# Fitting an antibody Fv to the strands and loops of an Ignicoccus protein

A surface that mixes greasy side chains with charged ones poses an awkward problem: a binder has to cover the nonpolar parts without stripping water from charges it cannot pair. The site on UPF0235 protein EYM_04550 from Ignicoccus is such a surface, with leucine, valine and tryptophan among basic residues on its strands, and acidic residues in its loops.

Target: MEELVKVCVKPNSAKSEVVGWEGDCLVVRVDAPPERGKANKELIKLLKKYFKAKDIEIVKGATSKVKLIRVVK

Starting Fv: VH: EVQLVESGGGLIQPGGSLRLSCAASGFTFDIYNMSWVRQAPGKGLEWVSVIYVNGSKKYADSVKGRFTISRDNSKNTLYLQMSSLRAEDTAVYYCARLYLIALAYWGQGTMVTVSS VL: DIQMTQSPFTLSASVGDRVTITCRASQSIEGLLNWYQQKPGKAPKLLIYAASYRESGVPSRFSGSESGTDFTLTISSLQPEDFATYYCQQFLSSPGTFGQGTKVEIK

Folding the sequences together gives this model.
């Protein structure tokens, strides 16, 4: 089953964590810089664990703090 | 099958109050954000209000202070309490399920007419 | 807040025509835009989500694209059932705002 999730990322945070839903956006802190896809890699790792997903894909917003994520369970 | 059925519309005088209901079936109601969207006759779509799973609510400026969105998860029902109604509130009111990014499921709407 | 401006307001077309409807956002919305179709007396129907992805059951003649803050819905060969009003909606903010609509009429 696939789901699309709007995710709002806060990079350069003290720790990586899923903060929770703020409206329709899942707020996520990432303890990595945005450069060279480091924040994206940490985000995918975190969301894969959080959703217990087989796969996580960034569909939109790869270079943006607001991302559209496909979750494959 | 996902179904959303609105009820409670009708003719009301300006200044009056009305409560709309939206009966939901075919999905796990309590894990979805729910929304009201209205459409005045011959006009475009206007979001009115949203209630999120965590219970937080938002309203369009045009209805803030007059309308209250609520839900009863035990009855799979979304509500819109409308008060201090005005002629410009005349519209078809749609119940819609906000699934993450889109309003993929809509009811057929209930008509509210505010007229003396 | 984010304003969505649709053009044209009304479009006259014939069966078989290529139809293009434009929606412009007042700021960057990261491709977070949906397109809806509405026929008279009916509820809106989701066509396109996230600018370019077709919803299940939507014919391939419908496509969406983006360039900056401009978003386009294209119907490659208009069919009789496509005469309707089309709305865009941004969903960067919560809740998202709609464009004012584009009515596609028979010529």
């Amino acid at each position: 089953m696939e789901e699309l999730v709007k995710v709002c990322v806060k990079p350069n945070s003290a720790k990586s964590e899923v903060v929770g839903w703020e409206g329709d956006c899942l707020v996520v802190r990432v303890d990595a810089p945005p450069e060279r896809g480091k924040a994206n890699k940490e985000l995918i790792k975190l969301l894969k664990k959080y959703f217990k997903a087989k796969d996580i894909e960034i569909v939109k917003g790869a270079t943006s703090k607001v991302k559209l994520i496909r979750v494959v369970k | 099958e996902v179904q959303l059925v609105e009820s409670g519309g009708g003719l009301i005088q300006p200044g009056g109050s009305l409560r709309l209901s939206c009966a939901a079936s075919g999905f796990t109601f309590d894990i979805y954000n729910m929304s009201w969207v209205r459409q005045a006759p011959g006009k475009g779509l206007e979001w009115v209000s949203v209630i999120y799973v965590n219970g937080s609510k938002k309203y369009a400026d045009s209805v803030k202070g007059r309308f209250t969105i609520s839900r009863d998860n035990s009855k799979n029902t979304l509500y819109l309490q409308m008060s201090s109604l005005r002629a410009e509130d005349t519209a078809v009111y749609y119940c819609a399920r906000l699934y993450l990014i889109a309003l993929a499921y809509w009811g057929q709407g209930t008509m509210v007419t505010v007229s003396s | 807040d984010i304003q969505m401006t649709q053009s044209p307001f009304t479009l006259s077309a014939s069966v078989g025509d290529r139809v293009t409807i434009t929606c412009r956002a007042s700021q960057s919305i990261e491709g977070l835009l949906n397109w809806y179709q509405q026929k008279p007396g009916k509820a809106p129907k989701l066509l396109i989500y996230a600018a370019s992805y077709r919803e299940s059951g939507v014919p391939s003649r419908f496509s969406g694209s983006e360039s900056g803050t401009d978003f386009t819905l294209t119907i490659s060969s208009l069919q009789p059932e496509d005469f309707a009003t089309y709305y865009c909606q941004q969903f960067l903010s919560s809740p998202g705002t709609f464009g004012q609509g584009t009515k596609v009429e028979i010529k």

Numbering runs sequentially along each chain, not by an antibody scheme. All structures and effects here come from computational assessment of the interface, not from experiments. Each design is compared with the template, the best one so far.

## Heavy-chain N33V

This CDR-H1 swap is predicted to bind more weakly. The asparagine only grazes target G23 and D24, and with valine the complex cannot be modelled reliably. A short, branched, nonpolar side chain may lose polarity beside that loop without reaching anything new.

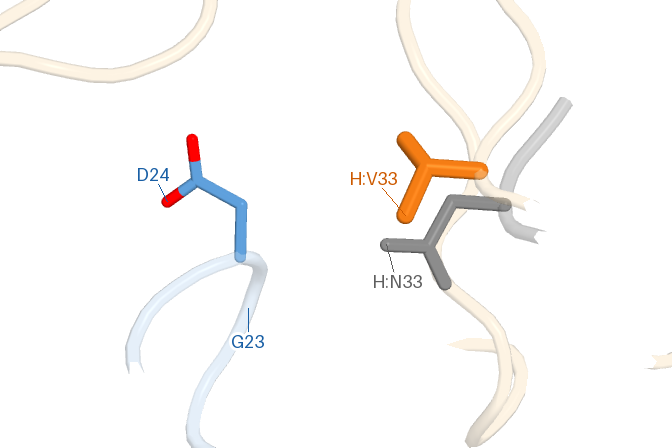
Heavy-chain N33V near target G23 and D24, with the old side chain gray, the new one orange and target residues blue. The close-ups each come from a single predicted structure, whose polar contacts are dashed; a bond that most other predictions lack is treated as absent in the text.

## Heavy-chain I101D

Predicted affinity falls sharply with I101D in CDR-H3. The isoleucine lies against target L4 and L68, whereas the aspartate design finds no convincing placement. Pressing a charge onto leucines probably costs hydration and returns nothing.

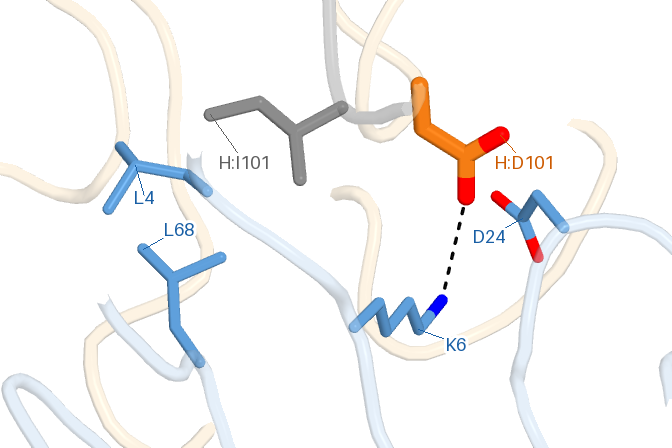
Heavy-chain I101D with target L4, K6, D24 and L68.

## Heavy-chain Y52F with light-chain Y49S, F91Y and L92V

Together these swaps are expected to make a much weaker binder. In the template, heavy-chain Y52 covers target G23 and light-chain framework Y49 covers target L4. In CDR-L3, F91 and L92 hydrogen-bond through their backbones to target K6, and L92 also meets target V66. Serine and valine plausibly give up packing, but the new geometry is uncertain and no swap can be blamed alone.

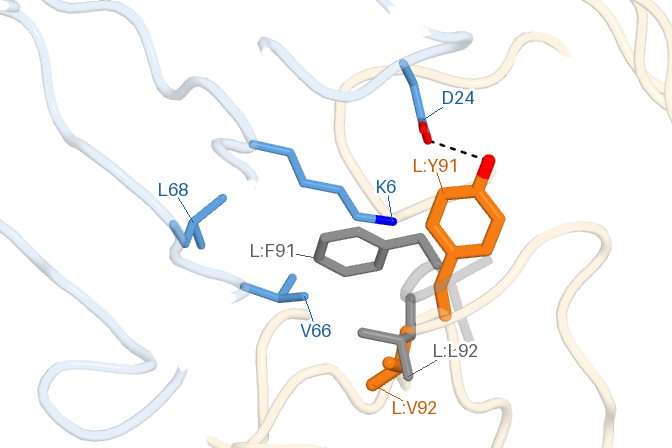
Light-chain F91Y and L92V with target K6, D24, V66 and L68.

## Light-chain S52T

Predicted affinity is essentially unchanged by S52T in CDR-L2, so the template stays. Serine and threonine both just brush target K60, and the extra methyl seems to find nothing to do.

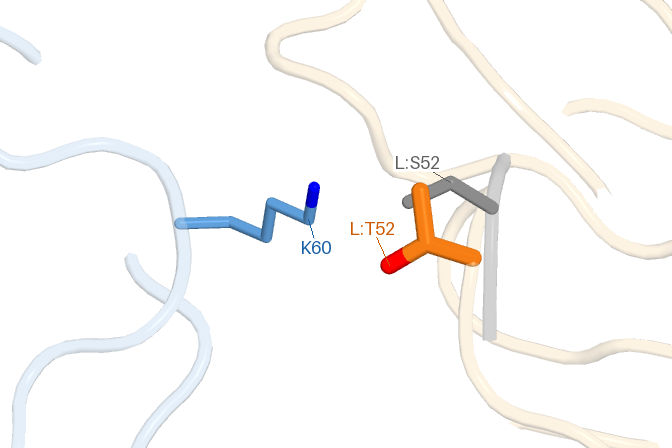
Light-chain S52T beside target K60.

## Heavy-chain L100N

This CDR-H3 swap is expected neither to help nor to hurt, and is not kept. Leucine rests on target L4. Asparagine preserves that contact, hydrogen-bonds to the L4 backbone and reaches target V5. The new bond may merely repay the cost of taking the amide out of water.

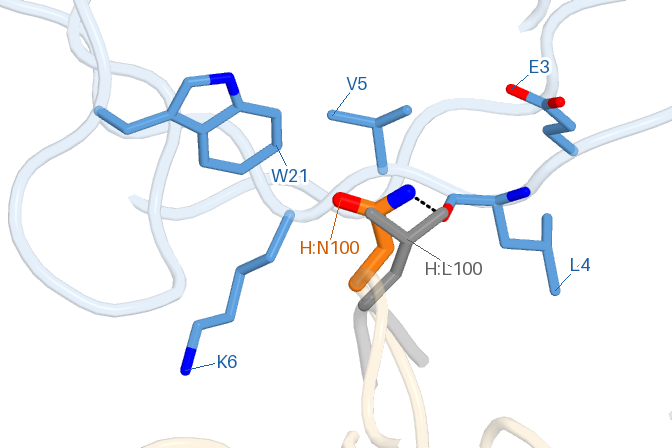
Heavy-chain L100N with target E3, L4, V5, K6 and W21.

## Heavy-chain Y52L with light-chain E30L, Y49L and Y53W

This design is predicted to bind far more weakly. It disturbs heavy-chain Y52 on target G23, and light-chain E30, Y49 and Y53 on target S64, L4 and V59 respectively. No dependable structure emerges to separate the effects, though the result suggests that greasier side chains cannot substitute for matching shape.

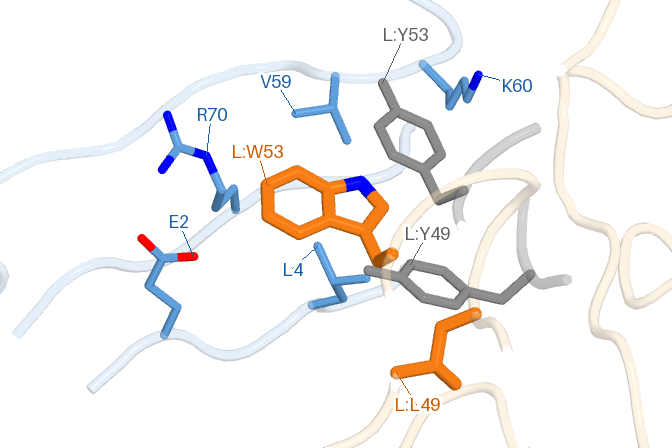
Light-chain Y53W and Y49L with target E2, L4, V59, K60 and R70.

## Heavy-chain N33R and L98E with light-chain G31L and A50D

These swaps are expected to hurt badly. The original residues hardly reach the target: the heavy-chain pair lie near its D24, the light-chain pair near its K60. Arginine and aspartate look complementary to those charges, yet the Fv has no well-defined position. Glutamate near target D24, or crowding where glycine and alanine sat, could be responsible.

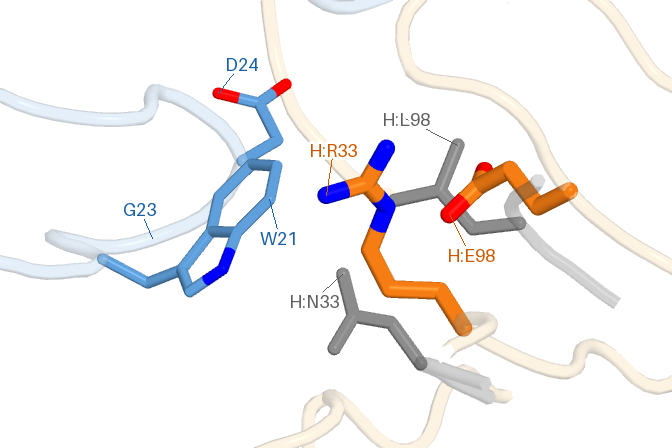
Heavy-chain N33R and L98E with target W21, G23 and D24.

## Heavy-chain L98F, Y99F and I101L with light-chain G31Q

With this set, predicted affinity drops steeply. Heavy-chain Y99 hydrogen-bonds to target E3, and phenylalanine lacks its hydroxyl. I101L reshapes the side chain on target L4 and L68, while the other swaps add bulk near target D24 and K60. The modelled complex is too uncertain to say which matters.

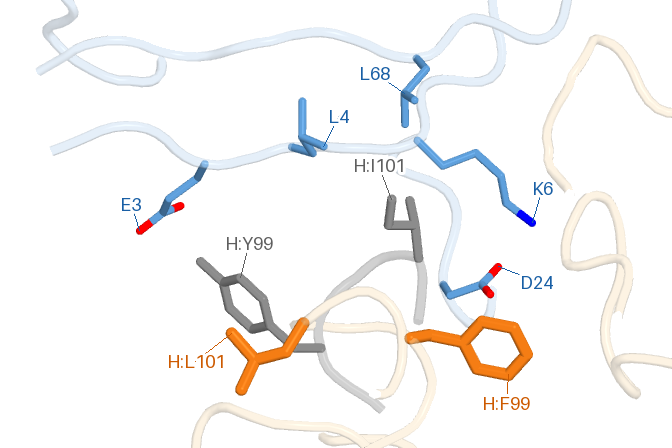
Heavy-chain I101L and Y99F, laid onto the template's pose, with target E3, L4, K6, D24 and L68.

## Light-chain S94L

On its own, S94L in CDR-L3 gives a much weaker predicted binder. Serine only skims target G23 and D24, so lost contacts hardly explain it, and the leucine design has no trustworthy pose. There may be too little room, or leucine may suit the acidic loop poorly.

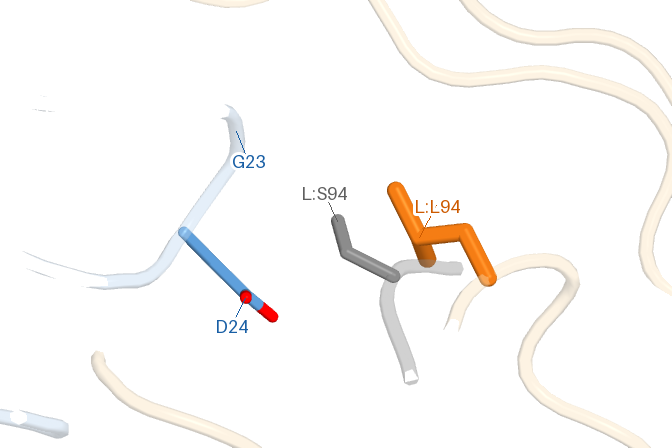
Light-chain S94L, laid onto the template's pose, beside target G23 and D24.

## Heavy-chain N33W

Predicted affinity rises greatly with N33W, and this design becomes the template. Where asparagine scarcely met the loop, tryptophan lies against target W21 and D24. Since valine was unfavorable here, the benefit probably comes from the reach and flat face of the indole more than from hydrophobicity alone.

The interface also adjusts elsewhere. Heavy-chain N54 gains a hydrogen bond to the target W21 backbone, heavy-chain L100 meets target E3, and light-chain Y53 moves from target V59 to L4. Heavy-chain I101 loses touch with target L68.

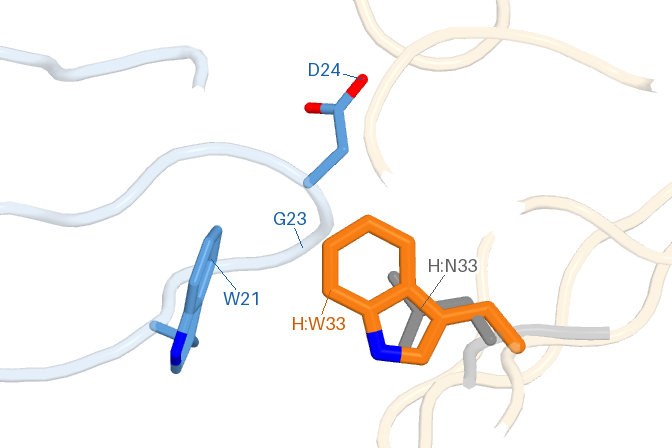
Heavy-chain N33W with target W21, G23 and D24.

## Light-chain L92F

The L92F design is predicted to bind more tightly and is carried forward. Phenylalanine retains the backbone hydrogen bond to target K6 and the contact with V66, while light-chain L32 gains target K6 and loses L68. The ring may cover V66 better, although the contacts alone do not explain the gain.

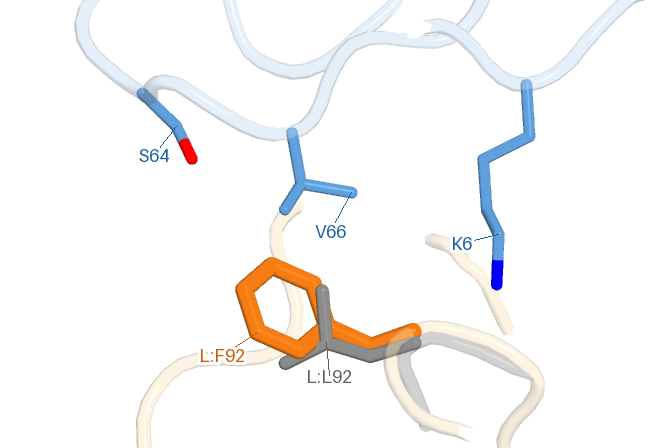
Light-chain L92F with target K6, S64 and V66.

## Light-chain S52D

S52D leaves predicted binding about where it was, and the template keeps serine. Aspartate does turn a glancing contact with target K60 into a salt bridge. Perhaps desolvation cancels the attraction, or light-chain E66, paired with K60 from the start, leaves little to gain.

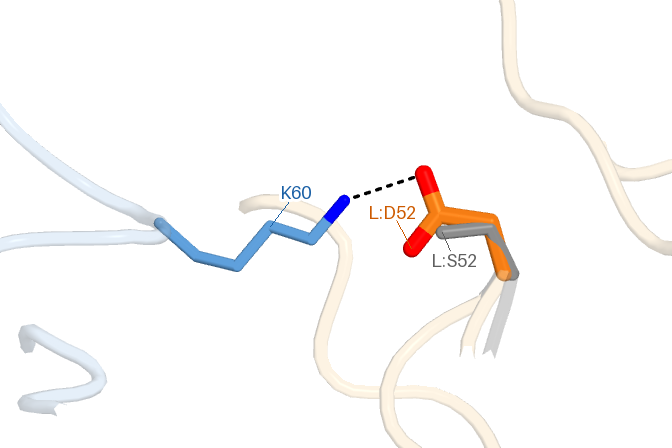
Light-chain S52D beside target K60.

## Heavy-chain I101D with light-chain L32I, Y49H and S94R

A far weaker binder is expected from this combination. In the template, heavy-chain I101 and light-chain Y49 cover target L4, light-chain L32 lies against target K6 and K60, and light-chain S94 sits close to target D24. The new complex cannot be placed with confidence. I101D is a natural suspect, having been damaging alone, but the others may contribute.

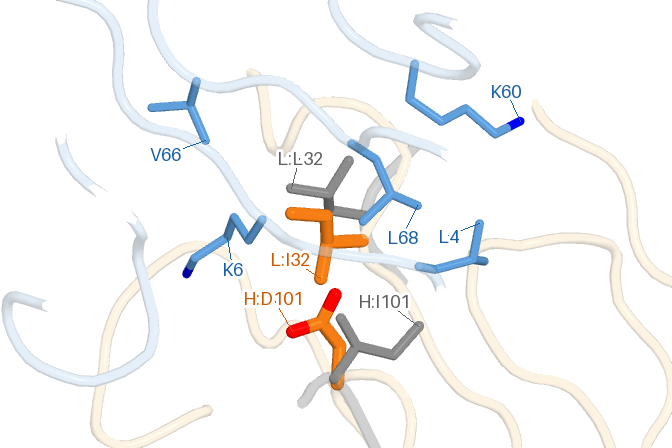
Light-chain L32I and heavy-chain I101D, laid onto the template's pose, with target L4, K6, K60, V66 and L68.

## Light-chain G31N, S52R, S93R and S94N

Here predicted affinity falls a long way. Light-chain G31 and S52 lightly touch target K60, while S93 and S94 do the same at target K6 and D24 respectively. Every swap adds bulk, and the arginines would sit near lysines. Crowding and repulsion are both plausible, with no reliable structure to decide between them.

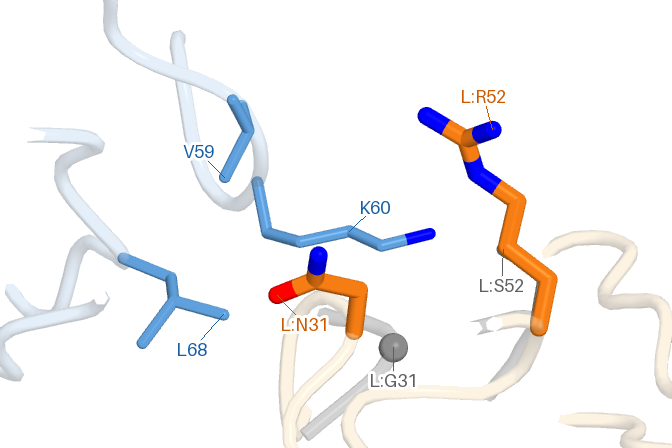
Light-chain G31N and S52R, laid onto the template's pose, with target V59, K60 and L68.

## Heavy-chain L100F with light-chain E30N, S52D and Y53K

This group is expected to help, and all its swaps are kept. Heavy-chain F100 extends the leucine's contact with target E3 to V5 and W21. In CDR-L1, N30 stays against target G61 and hydrogen-bonds to target S64 and the V66 backbone. Light-chain D52 pairs with target K60, and light-chain K53 lies on target L4, though close to the like charge of R70.

Heavy-chain Y99 loses its hydrogen bond to target E3 but now meets target M1, as do heavy-chain A102 and light-chain Y49. S52D was neutral alone, so the gain probably involves the other swaps, whose shares cannot be separated.

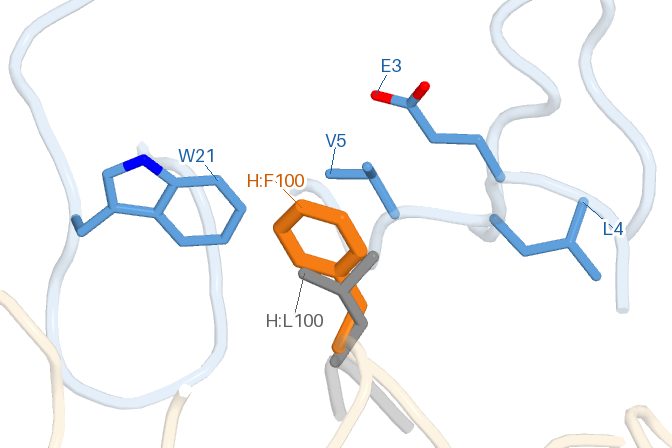
Heavy-chain L100F with target E3, L4, V5 and W21.

## The resulting Fv

The best design carries heavy-chain N33W and L100F with light-chain E30N, S52D, Y53K and L92F. It is predicted to bind far more tightly than the starting Fv, and its interface is modelled with confidence.

Final Fv: VH: EVQLVESGGGLIQPGGSLRLSCAASGFTFDIYWMSWVRQAPGKGLEWVSVIYVNGSKKYADSVKGRFTISRDNSKNTLYLQMSSLRAEDTAVYYCARLYFIALAYWGQGTMVTVSS VL: DIQMTQSPFTLSASVGDRVTITCRASQSINGLLNWYQQKPGKAPKLLIYAADKRESGVPSRFSGSESGTDFTLTISSLQPEDFATYYCQQFFSSPGTFGQGTKVEIK

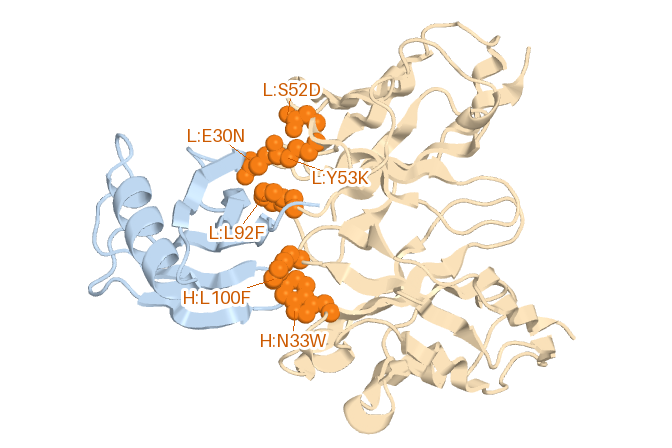
The whole final complex, with the target pale blue, the binder pale orange and side chains that differ from the start as orange spheres.

## What this target wants from a binder

The predictions most clearly favor aromatic rings at heavy-chain 33, against target W21 and D24, and light-chain 92, against target V66. They also favor keeping nonpolar heavy-chain I101 on target L4. Every template retains light-chain Y49 on L4 and the backbone hydrogen bonds from light-chain 91 and 92 to target K6. A ring at heavy-chain 100 and a hydrogen-bonding amide at light-chain 30 are supported only as part of a group.

The predictions argue against aspartate at heavy-chain 101, valine at heavy-chain 33 and enlarging light-chain S94. Less certainly, they disfavor bulk at light-chain G31 and arginines facing the target's lysines. An added hydrogen bond or salt bridge need not raise predicted affinity by itself, and the clearest gains come from rings that suit the nonpolar surface within their reach.